# Mutating a nanobody against a Bombus PDZ and LIM domain protein

The target is PDZ and LIM domain protein 4-like from Bombus, possibly a single domain of it.

Target sequence: MDVDIKLSRSSNQAWGFRLSGGADFSFPMTVVRVSLGGLADQAGLKAGDIVTKVNGEAIQHLRHCEVRERLVNSGNEIMLSVVRNLKFKRAV

Starting nanobody, numbered sequentially along the chain: QVQLVESGGGLVQPRGSLRLSCAASGFPFSFFSMSWYRQAPGKEREMVSTIKAASGSTNYSDSVKGRFTISRDNAKNTVYLHMNSLKPEDTAVYYCNAIYIGGGPWGQGTQVTVSS

The two are predicted to dock like this:
Amino acid sequence: MDVDIKLSRSSNQAWGFRLSGGADFSFPMTVVRVSLGGLADQAGLKAGDIVTKVNGEAIQHLRHCEVRERLVNSGNEIMLSVVRNLKFKRAV
Amino acid sequence: QVQLVESGGGLVQPRGSLRLSCAASGFPFSFFSMSWYRQAPGKEREMVSTIKAASGSTNYSDSVKGRFTISRDNAKNTVYLHMNSLKPEDTAVYYCNAIYIGGGPWGQGTQVTVSS
């Protein structure tokens, strides 16, 4: 399921999520933690979300640090596109 | 609905060749590193080969280096394992896997049997 999550903040306020993964990892950019009651939580970001775009631009080839740079350079507004609810289905 | 379907297994003579395919659906395939594992009867599942999503760099277990080649086609959502110089010890069920934090999806496997 593809979901767009918009986050807005005041300066220096934490977004309230942690990422792991990226092109330099063996697994994709993934939300691994969302602080209860924080901005990301309030916006609907969930642990396990796979981030596919930042501000509409695909991140599949970006290393972890490059994704962080895009988030920092976006200032106080970001949009994350994520894929959620990965479920296995038995082979037919 | 995440699905991985392996195919291309079969019975093959020693020193023969075989190409396995793994068709993927239900997830952003191009973002995932993919791997092949195998499990022989009475043995634990072991890694055979991995191909990274972004760089395309590959790794192989020592037992298959120089004989097997992993590749992928992101346009077809498919990962391949080209197996050459097959030996009876390569006999196993081969599984593909999408590498994901906390454990990724697996296929049901395809049997490769190398005759003695």

Every structure and binding outcome here comes from computation, and nothing has been measured.

## Mutant 1

Two mutations change the nanobody's CDR3: isoleucine 99 to methionine and proline 105 to alanine. Ile99 rests against target Ser26, and Pro105 against target Phe88. The modeled complex suggests that the pair tightens binding relative to the starting design, making this mutant the current lead.

Both new residues keep those partners. Nanobody Trp106 gains contact with target Ala91, while nanobody Ser33 loses a hydrogen bond to the target Ser26 backbone. Greater flexibility may help the loop settle, but neither mutation can be credited alone.

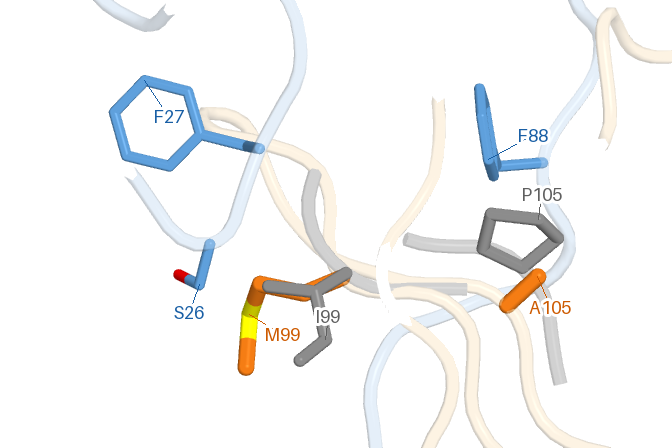
Isoleucine 99 to methionine and proline 105 to alanine, with old side chains in gray, new ones in orange, and target Ser26, Phe27 and Phe88 in blue. The close-ups each come from a single predicted structure, whose polar contacts are dashed; only those that persist from model to model count as bonds in the text.

## Mutant 2

The mutation is serine 30 to threonine in CDR1, where the serine hydrogen-bonds to target Gln60. In predicted binding, this is neither a gain nor a loss, and the current lead stands.

Thr30 only grazes Gln60, and nanobody Ile101 loses contact with target Thr30. The serine's hydrogen bond apparently contributes little.

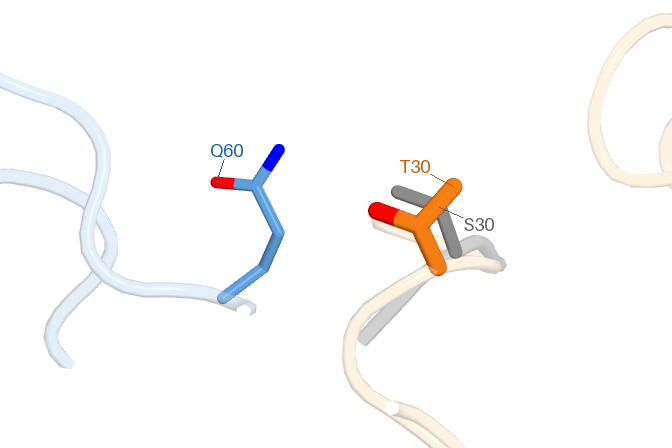
Serine 30 to threonine, with target Gln60.

## Mutant 3

CDR3 changes by alanine 105 to threonine, at a position touching target Phe88. The mutant is predicted to bind less tightly than the current lead and is set aside.

Thr105 still touches Phe88, and nanobody Ala54 gains contact with target His61. These contacts do not explain the decline, though a branched, polar side chain may suit the aromatic ring less well than a methyl group.

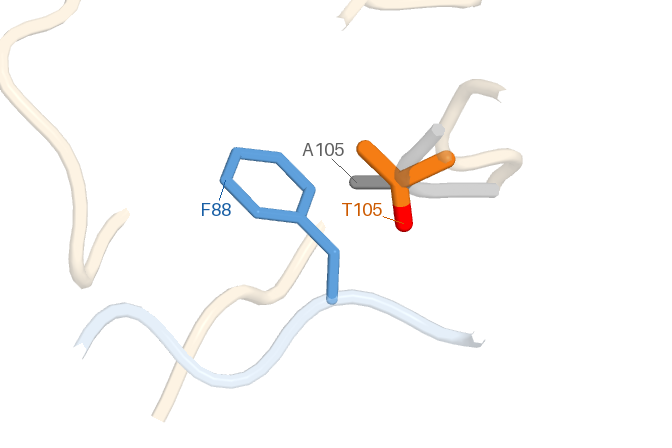
Alanine 105 to threonine, with target Phe88.

## Mutant 4

The mutation is glycine 104 to alanine in CDR3, where the glycine just brushes target Phe88 and Lys89. Computed binding strength seems higher than for the current lead, so the alanine is kept.

Ala104 makes no lasting target contact. Elsewhere, nanobody Pro28 meets target Leu86, and nanobody Ser33 hydrogen-bonds to the target Phe25 backbone. Other contacts disappear, including the bond from nanobody Ser30 to target Gln60. The benefit is probably indirect, since alanine allows fewer loop conformations than glycine.

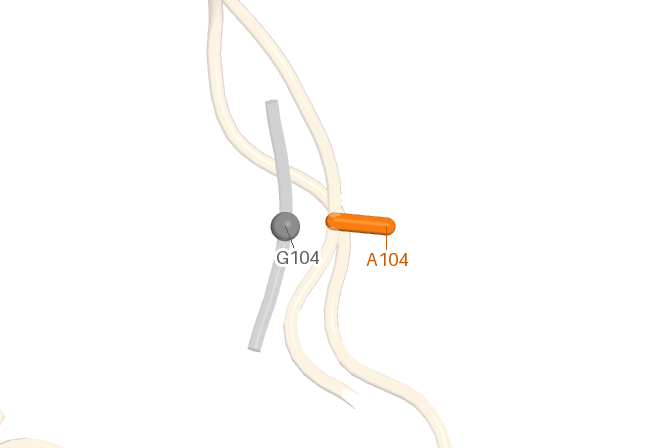
Glycine 104 to alanine, with no target residue near enough to draw.

## Mutant 5

CDR1 changes by phenylalanine 32 to aspartate. The ring lies against target Pro28 and Ile50. The model expects binding to fall steeply, and the current lead stays.

No reliable bound arrangement emerges. Aspartate probably fails because it removes a broad hydrophobic surface and puts a charge against nonpolar residues.

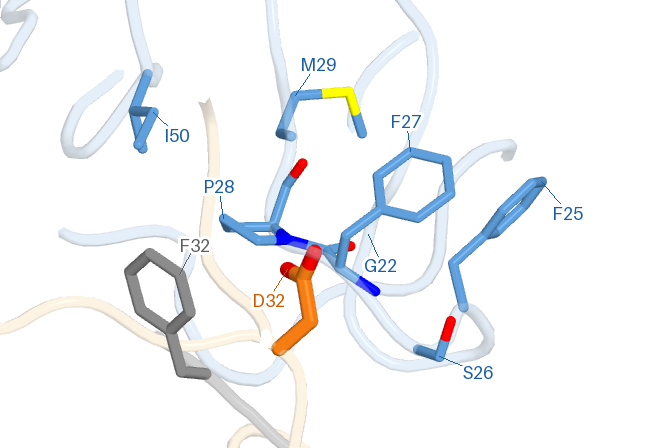
Phenylalanine 32 to aspartate, overlaid on the earlier design's pose, with target residues including Phe27, Pro28 and Ile50.

## Mutant 6

The mutation is serine 33 to alanine in CDR1. The serine touches target Ser26 and hydrogen-bonds to the target Phe25 backbone. The modeled complex suggests that alanine tightens binding, and this mutant becomes the current lead.

Ala33 keeps the Ser26 contact without the hydrogen bond. That bond may not have repaid the cost of stripping water from the hydroxyl.

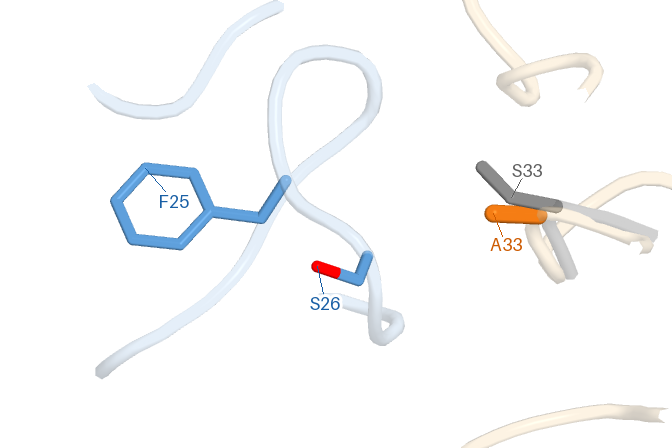
Serine 33 to alanine, with target Phe25 and Ser26.

## Mutant 7

This mutant combines lysine 52 to asparagine in CDR2 with isoleucine 101 to leucine in CDR3. Lys52 lies along target Asp24 and hydrogen-bonds to its backbone, while Ile101 touches target Phe27 and Thr30. In predicted binding, the pair is a large step backward, and both are dropped.

The model cannot place the nanobody with confidence. Asparagine may be too short to reach Asp24, or leucine's different branching may fit poorly; the two effects cannot be separated.

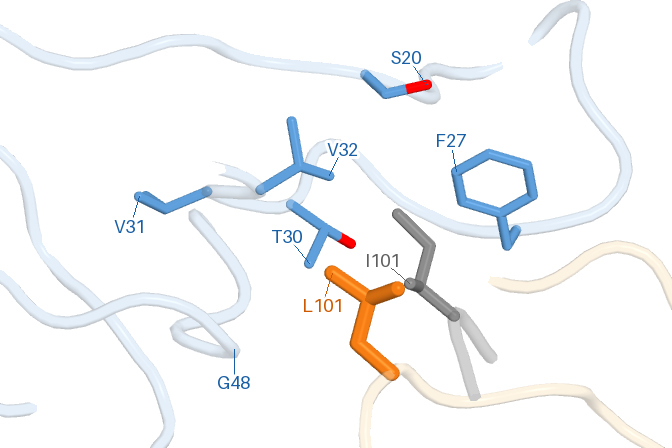
Isoleucine 101 to leucine, with target residues including Phe27, Thr30 and Val32.

## Mutant 8

The sole mutation is lysine 52 to methionine, at the CDR2 position that touches and hydrogen-bonds to target Asp24. The mutant is predicted to bind far less tightly than the current lead, so lysine stays.

Met52 contacts target Phe25 instead, and nanobody Ala53 and Ala54 lose their hold on target Ala23, including a backbone hydrogen bond. New contacts with target Lys89 and His61 evidently do not compensate. Reaching Asp24 may help seat CDR2.

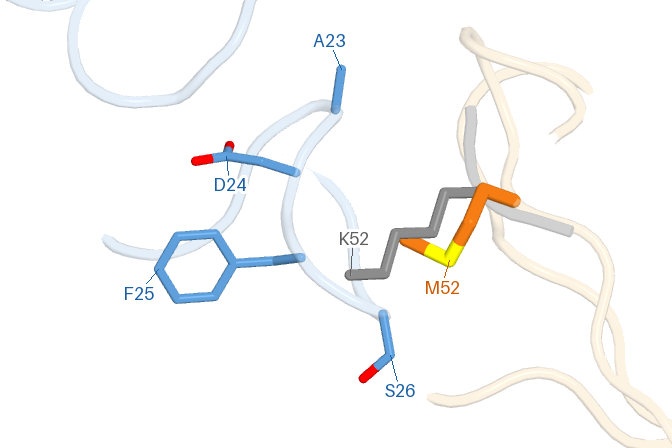
Lysine 52 to methionine, with target Ala23, Asp24, Phe25 and Ser26.

## Mutant 9

The mutation is phenylalanine 32 to tyrosine, adding a hydroxyl to the CDR1 ring that meets target Pro28 and Ile50. Computed binding strength seems much lower than for the current lead, which is retained.

Tyr32 keeps both partners, adds target Phe27 and Phe88, and hydrogen-bonds to target Asn85. However, the nanobody shifts, losing contacts with target Val83 and Leu86 and a backbone hydrogen bond to target Lys87. Accommodating the hydroxyl probably disturbs the wider fit.

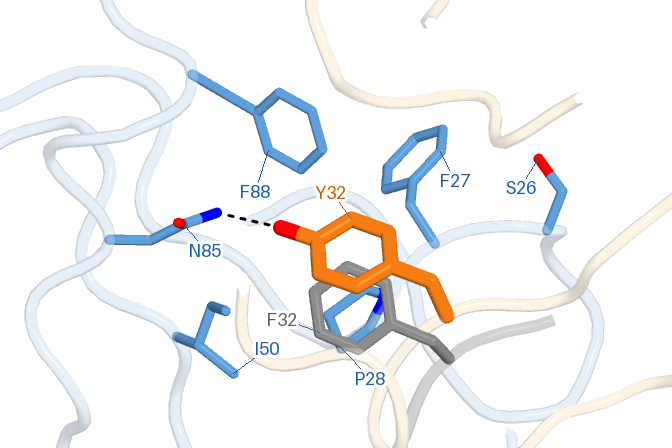
Phenylalanine 32 to tyrosine, with target residues including Pro28, Ile50, Asn85 and Phe88.

## Mutant 10

CDR1 takes two mutations, proline 28 to phenylalanine and phenylalanine 32 to tryptophan. The proline touches target Val83, and the phenylalanine touches target Pro28 and Ile50. The model expects binding to fall sharply, and neither is kept.

The complex has no dependable structure. Either larger side chain could crowd the interface, and losing proline could also loosen the loop.

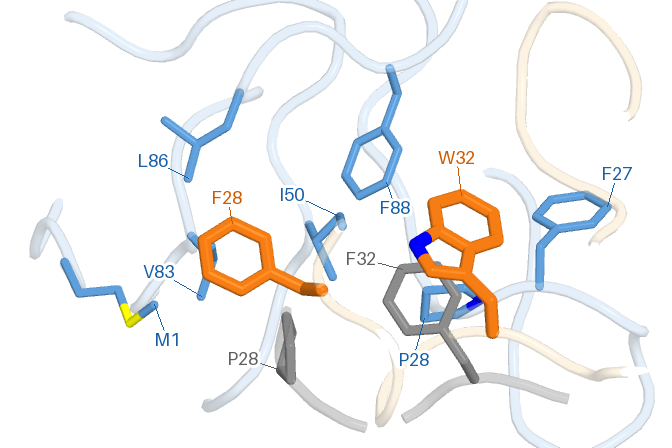
Proline 28 to phenylalanine and phenylalanine 32 to tryptophan, with target residues including Pro28, Ile50, Val83 and Leu86.

## Mutant 11

The mutations are alanine 53 to tryptophan in CDR2 and alanine 104 to aspartate in CDR3. Ala53 sits against target Ala23, while Ala104 has no stable partner. Modeling suggests that the pair greatly loosens binding, so the current lead is unchanged.

The nanobody's placement becomes uncertain. Tryptophan may be too bulky for the close approach to Ala23, although the new charge in CDR3 could also be responsible.

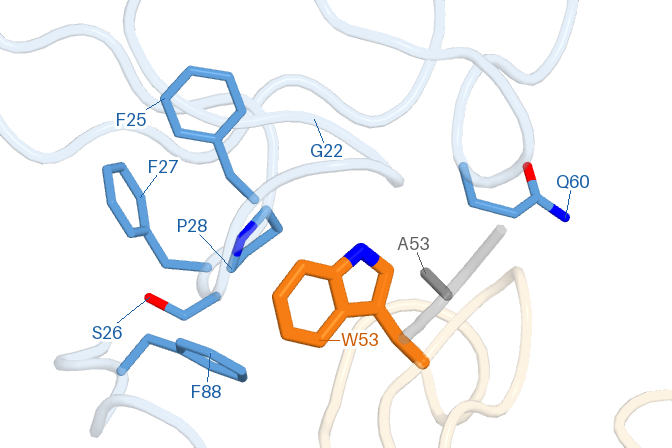
Alanine 53 to tryptophan, with target residues including Gly22, Phe25 and Gln60.

## Mutant 12

CDR1 changes by phenylalanine 32 to leucine, replacing the ring that rests on target Pro28 and Ile50. In predicted binding, this is a major step backward, and phenylalanine stays.

No trustworthy complex results. Since leucine is also nonpolar, the site seems to need phenylalanine's size and flat shape as well as its hydrophobicity.

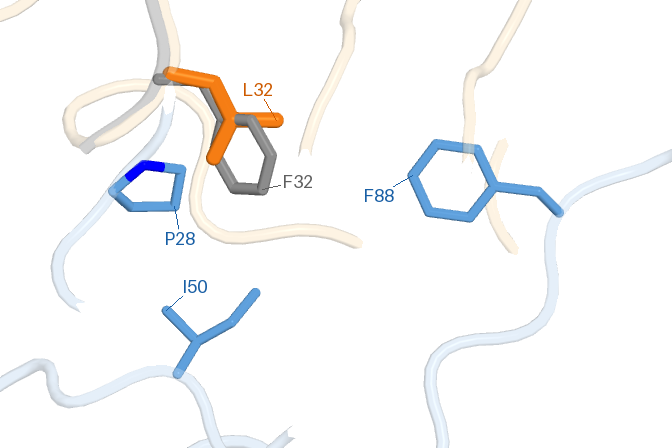
Phenylalanine 32 to leucine, with target Pro28, Ile50 and Phe88.

## Mutant 13

The mutation is tyrosine 100 to alanine in CDR3. In the current lead, the tyrosine lies against target Phe88. The mutant is predicted to bind more tightly and becomes the new lead.

Ala100 still reaches Phe88, so the tyrosine ring appears dispensable. Nanobody Ala54 trades its contact and backbone hydrogen bond with target Ala23 for a contact with target His61. These changes do not clearly explain the gain, though a smaller residue may ease crowding near Phe88.

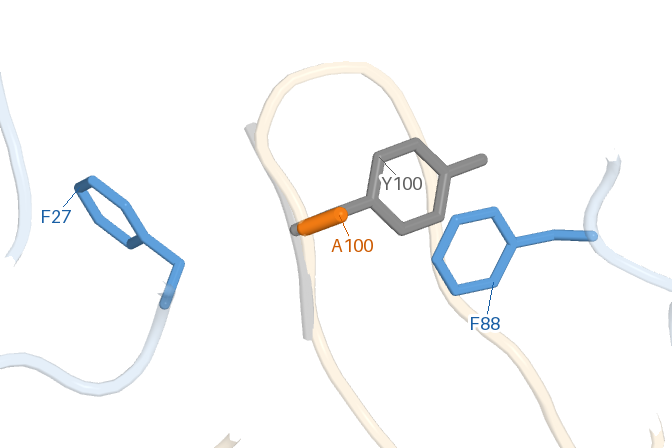
Tyrosine 100 to alanine, with target Phe27 and Phe88.

## Mutant 14

This mutant combines phenylalanine 31 to tyrosine in CDR1 with lysine 52 to tyrosine in CDR2. Phe31 touches target Thr52, Ile59 and Gln60, and Lys52 now rests on target Asp24 and Phe25. Computed binding strength seems higher than for the current lead, and both mutations are carried forward.

Tyr31 keeps its partners and adds hydrogen bonds to Gln60 and the Thr52 backbone. Tyr52 keeps both Asp24 and Phe25, whereas methionine lost Asp24. Nanobody Ala53 gains backbone hydrogen bonds to target Ala23 and His61, and nanobody Phe27 meets target Phe88. Added polar bonding with preserved packing probably helps, but each tyrosine's share is unknown.

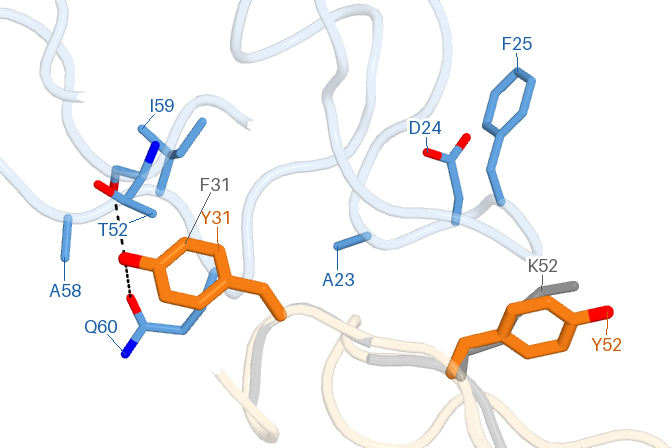
Phenylalanine 31 to tyrosine and lysine 52 to tyrosine, with target residues including Asp24, Phe25, Thr52, Ile59 and Gln60.

## Mutant 15

The mutations are tyrosine 31 to phenylalanine in CDR1 and isoleucine 101 to glycine in CDR3. Tyr31 packs against target Thr52, Ile59 and Gln60, hydrogen-bonding to the first and last, while Ile101 touches target Phe27 and Thr30. The model expects binding to fall, so the current lead stands.

Phe31 keeps the packing but loses both hydrogen bonds. Gly101 hardly reaches its partners, and nanobody Tyr52 loses target Asp24. Any of these losses could contribute.

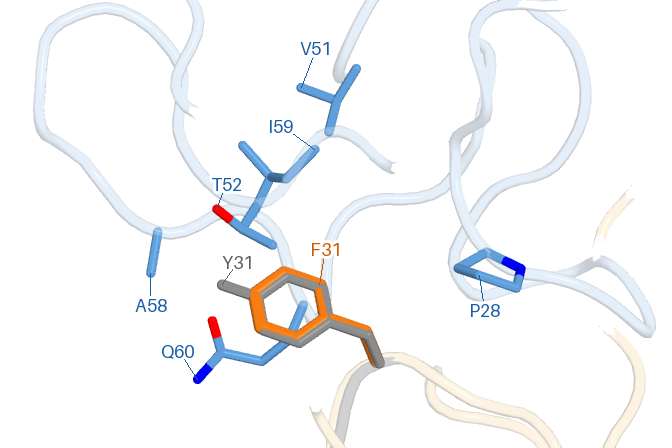
Tyrosine 31 to phenylalanine, with target residues including Thr52, Ile59 and Gln60.

## Mutant 16

CDR1 changes by phenylalanine 27 to serine, at a position that contacts target Phe88. Modeling suggests that serine loosens binding severely, and it is discarded.

The model finds no convincing way to seat the nanobody. Serine cannot replace the contact between two aromatic rings, and the phenylalanine may also support the shape of CDR1.

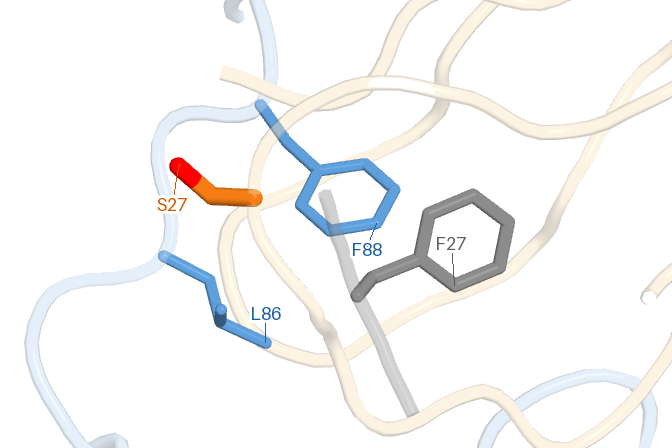
Phenylalanine 27 to serine, overlaid on the earlier design's pose, with target Leu86 and Phe88.

## Mutant 17

This mutant pairs proline 28 to glutamate in CDR1 with alanine 104 to valine in CDR3. The proline now touches target Leu86, and Ala104 forms a backbone hydrogen bond with target Lys89. In predicted binding, the pair is a large step backward, and neither is adopted.

The bound arrangement is unreliable. Glutamate would put a charge beside a leucine, and branched valine could disturb the backbone pairing; either might be the cause.

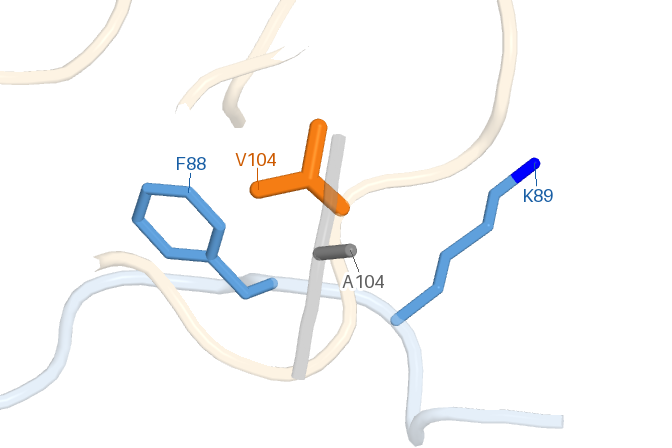
Alanine 104 to valine, overlaid on the earlier design's pose, with target Phe88 and Lys89.

## What the target wants from a binder

Mutant 14 is the best design overall, with a confidently modeled interface and far stronger predicted binding than the start. It carries Tyr31, Ala33, Tyr52, Met99, Ala100, Ala104 and Ala105.

Final sequence: QVQLVESGGGLVQPRGSLRLSCAASGFPFSYFAMSWYRQAPGKEREMVSTIYAASGSTNYSDSVKGRFTISRDNAKNTVYLHMNSLKPEDTAVYYCNAMAIGGAAWGQGTQVTVSS

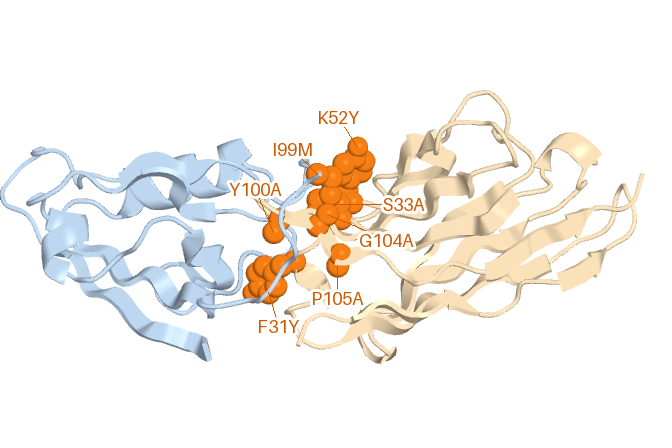
The final complex, with the target in pale blue, the nanobody in pale orange, and side chains that differ from the start as orange spheres.

The predictions favor phenylalanine at two nanobody positions: 32, against target Pro28, Ile50 and Phe88, and 27, also against Phe88. They favor the tyrosine pair at 31 and 52, one hydrogen-bonding to target Thr52 and Gln60 and the other covering target Asp24 and Phe25.

Small side chains are preferred elsewhere in the modeled interface. Alanine suits nanobody position 33 beside target Ser26, positions 100 and 105 beside target Phe88, and position 104, whose backbone pairs with target Lys89. Nanobody Pro28, Ala53 and Ile101 seem worth keeping, although each was changed only alongside another mutation.

The predictions argue against replacing either phenylalanine, even with a close relative at 32, and against methionine at 52 or threonine at 105. They also give no reason to preserve every hydrogen bond, since the nanobody's bonds from Ser30 and Ser33 are lost at no apparent cost.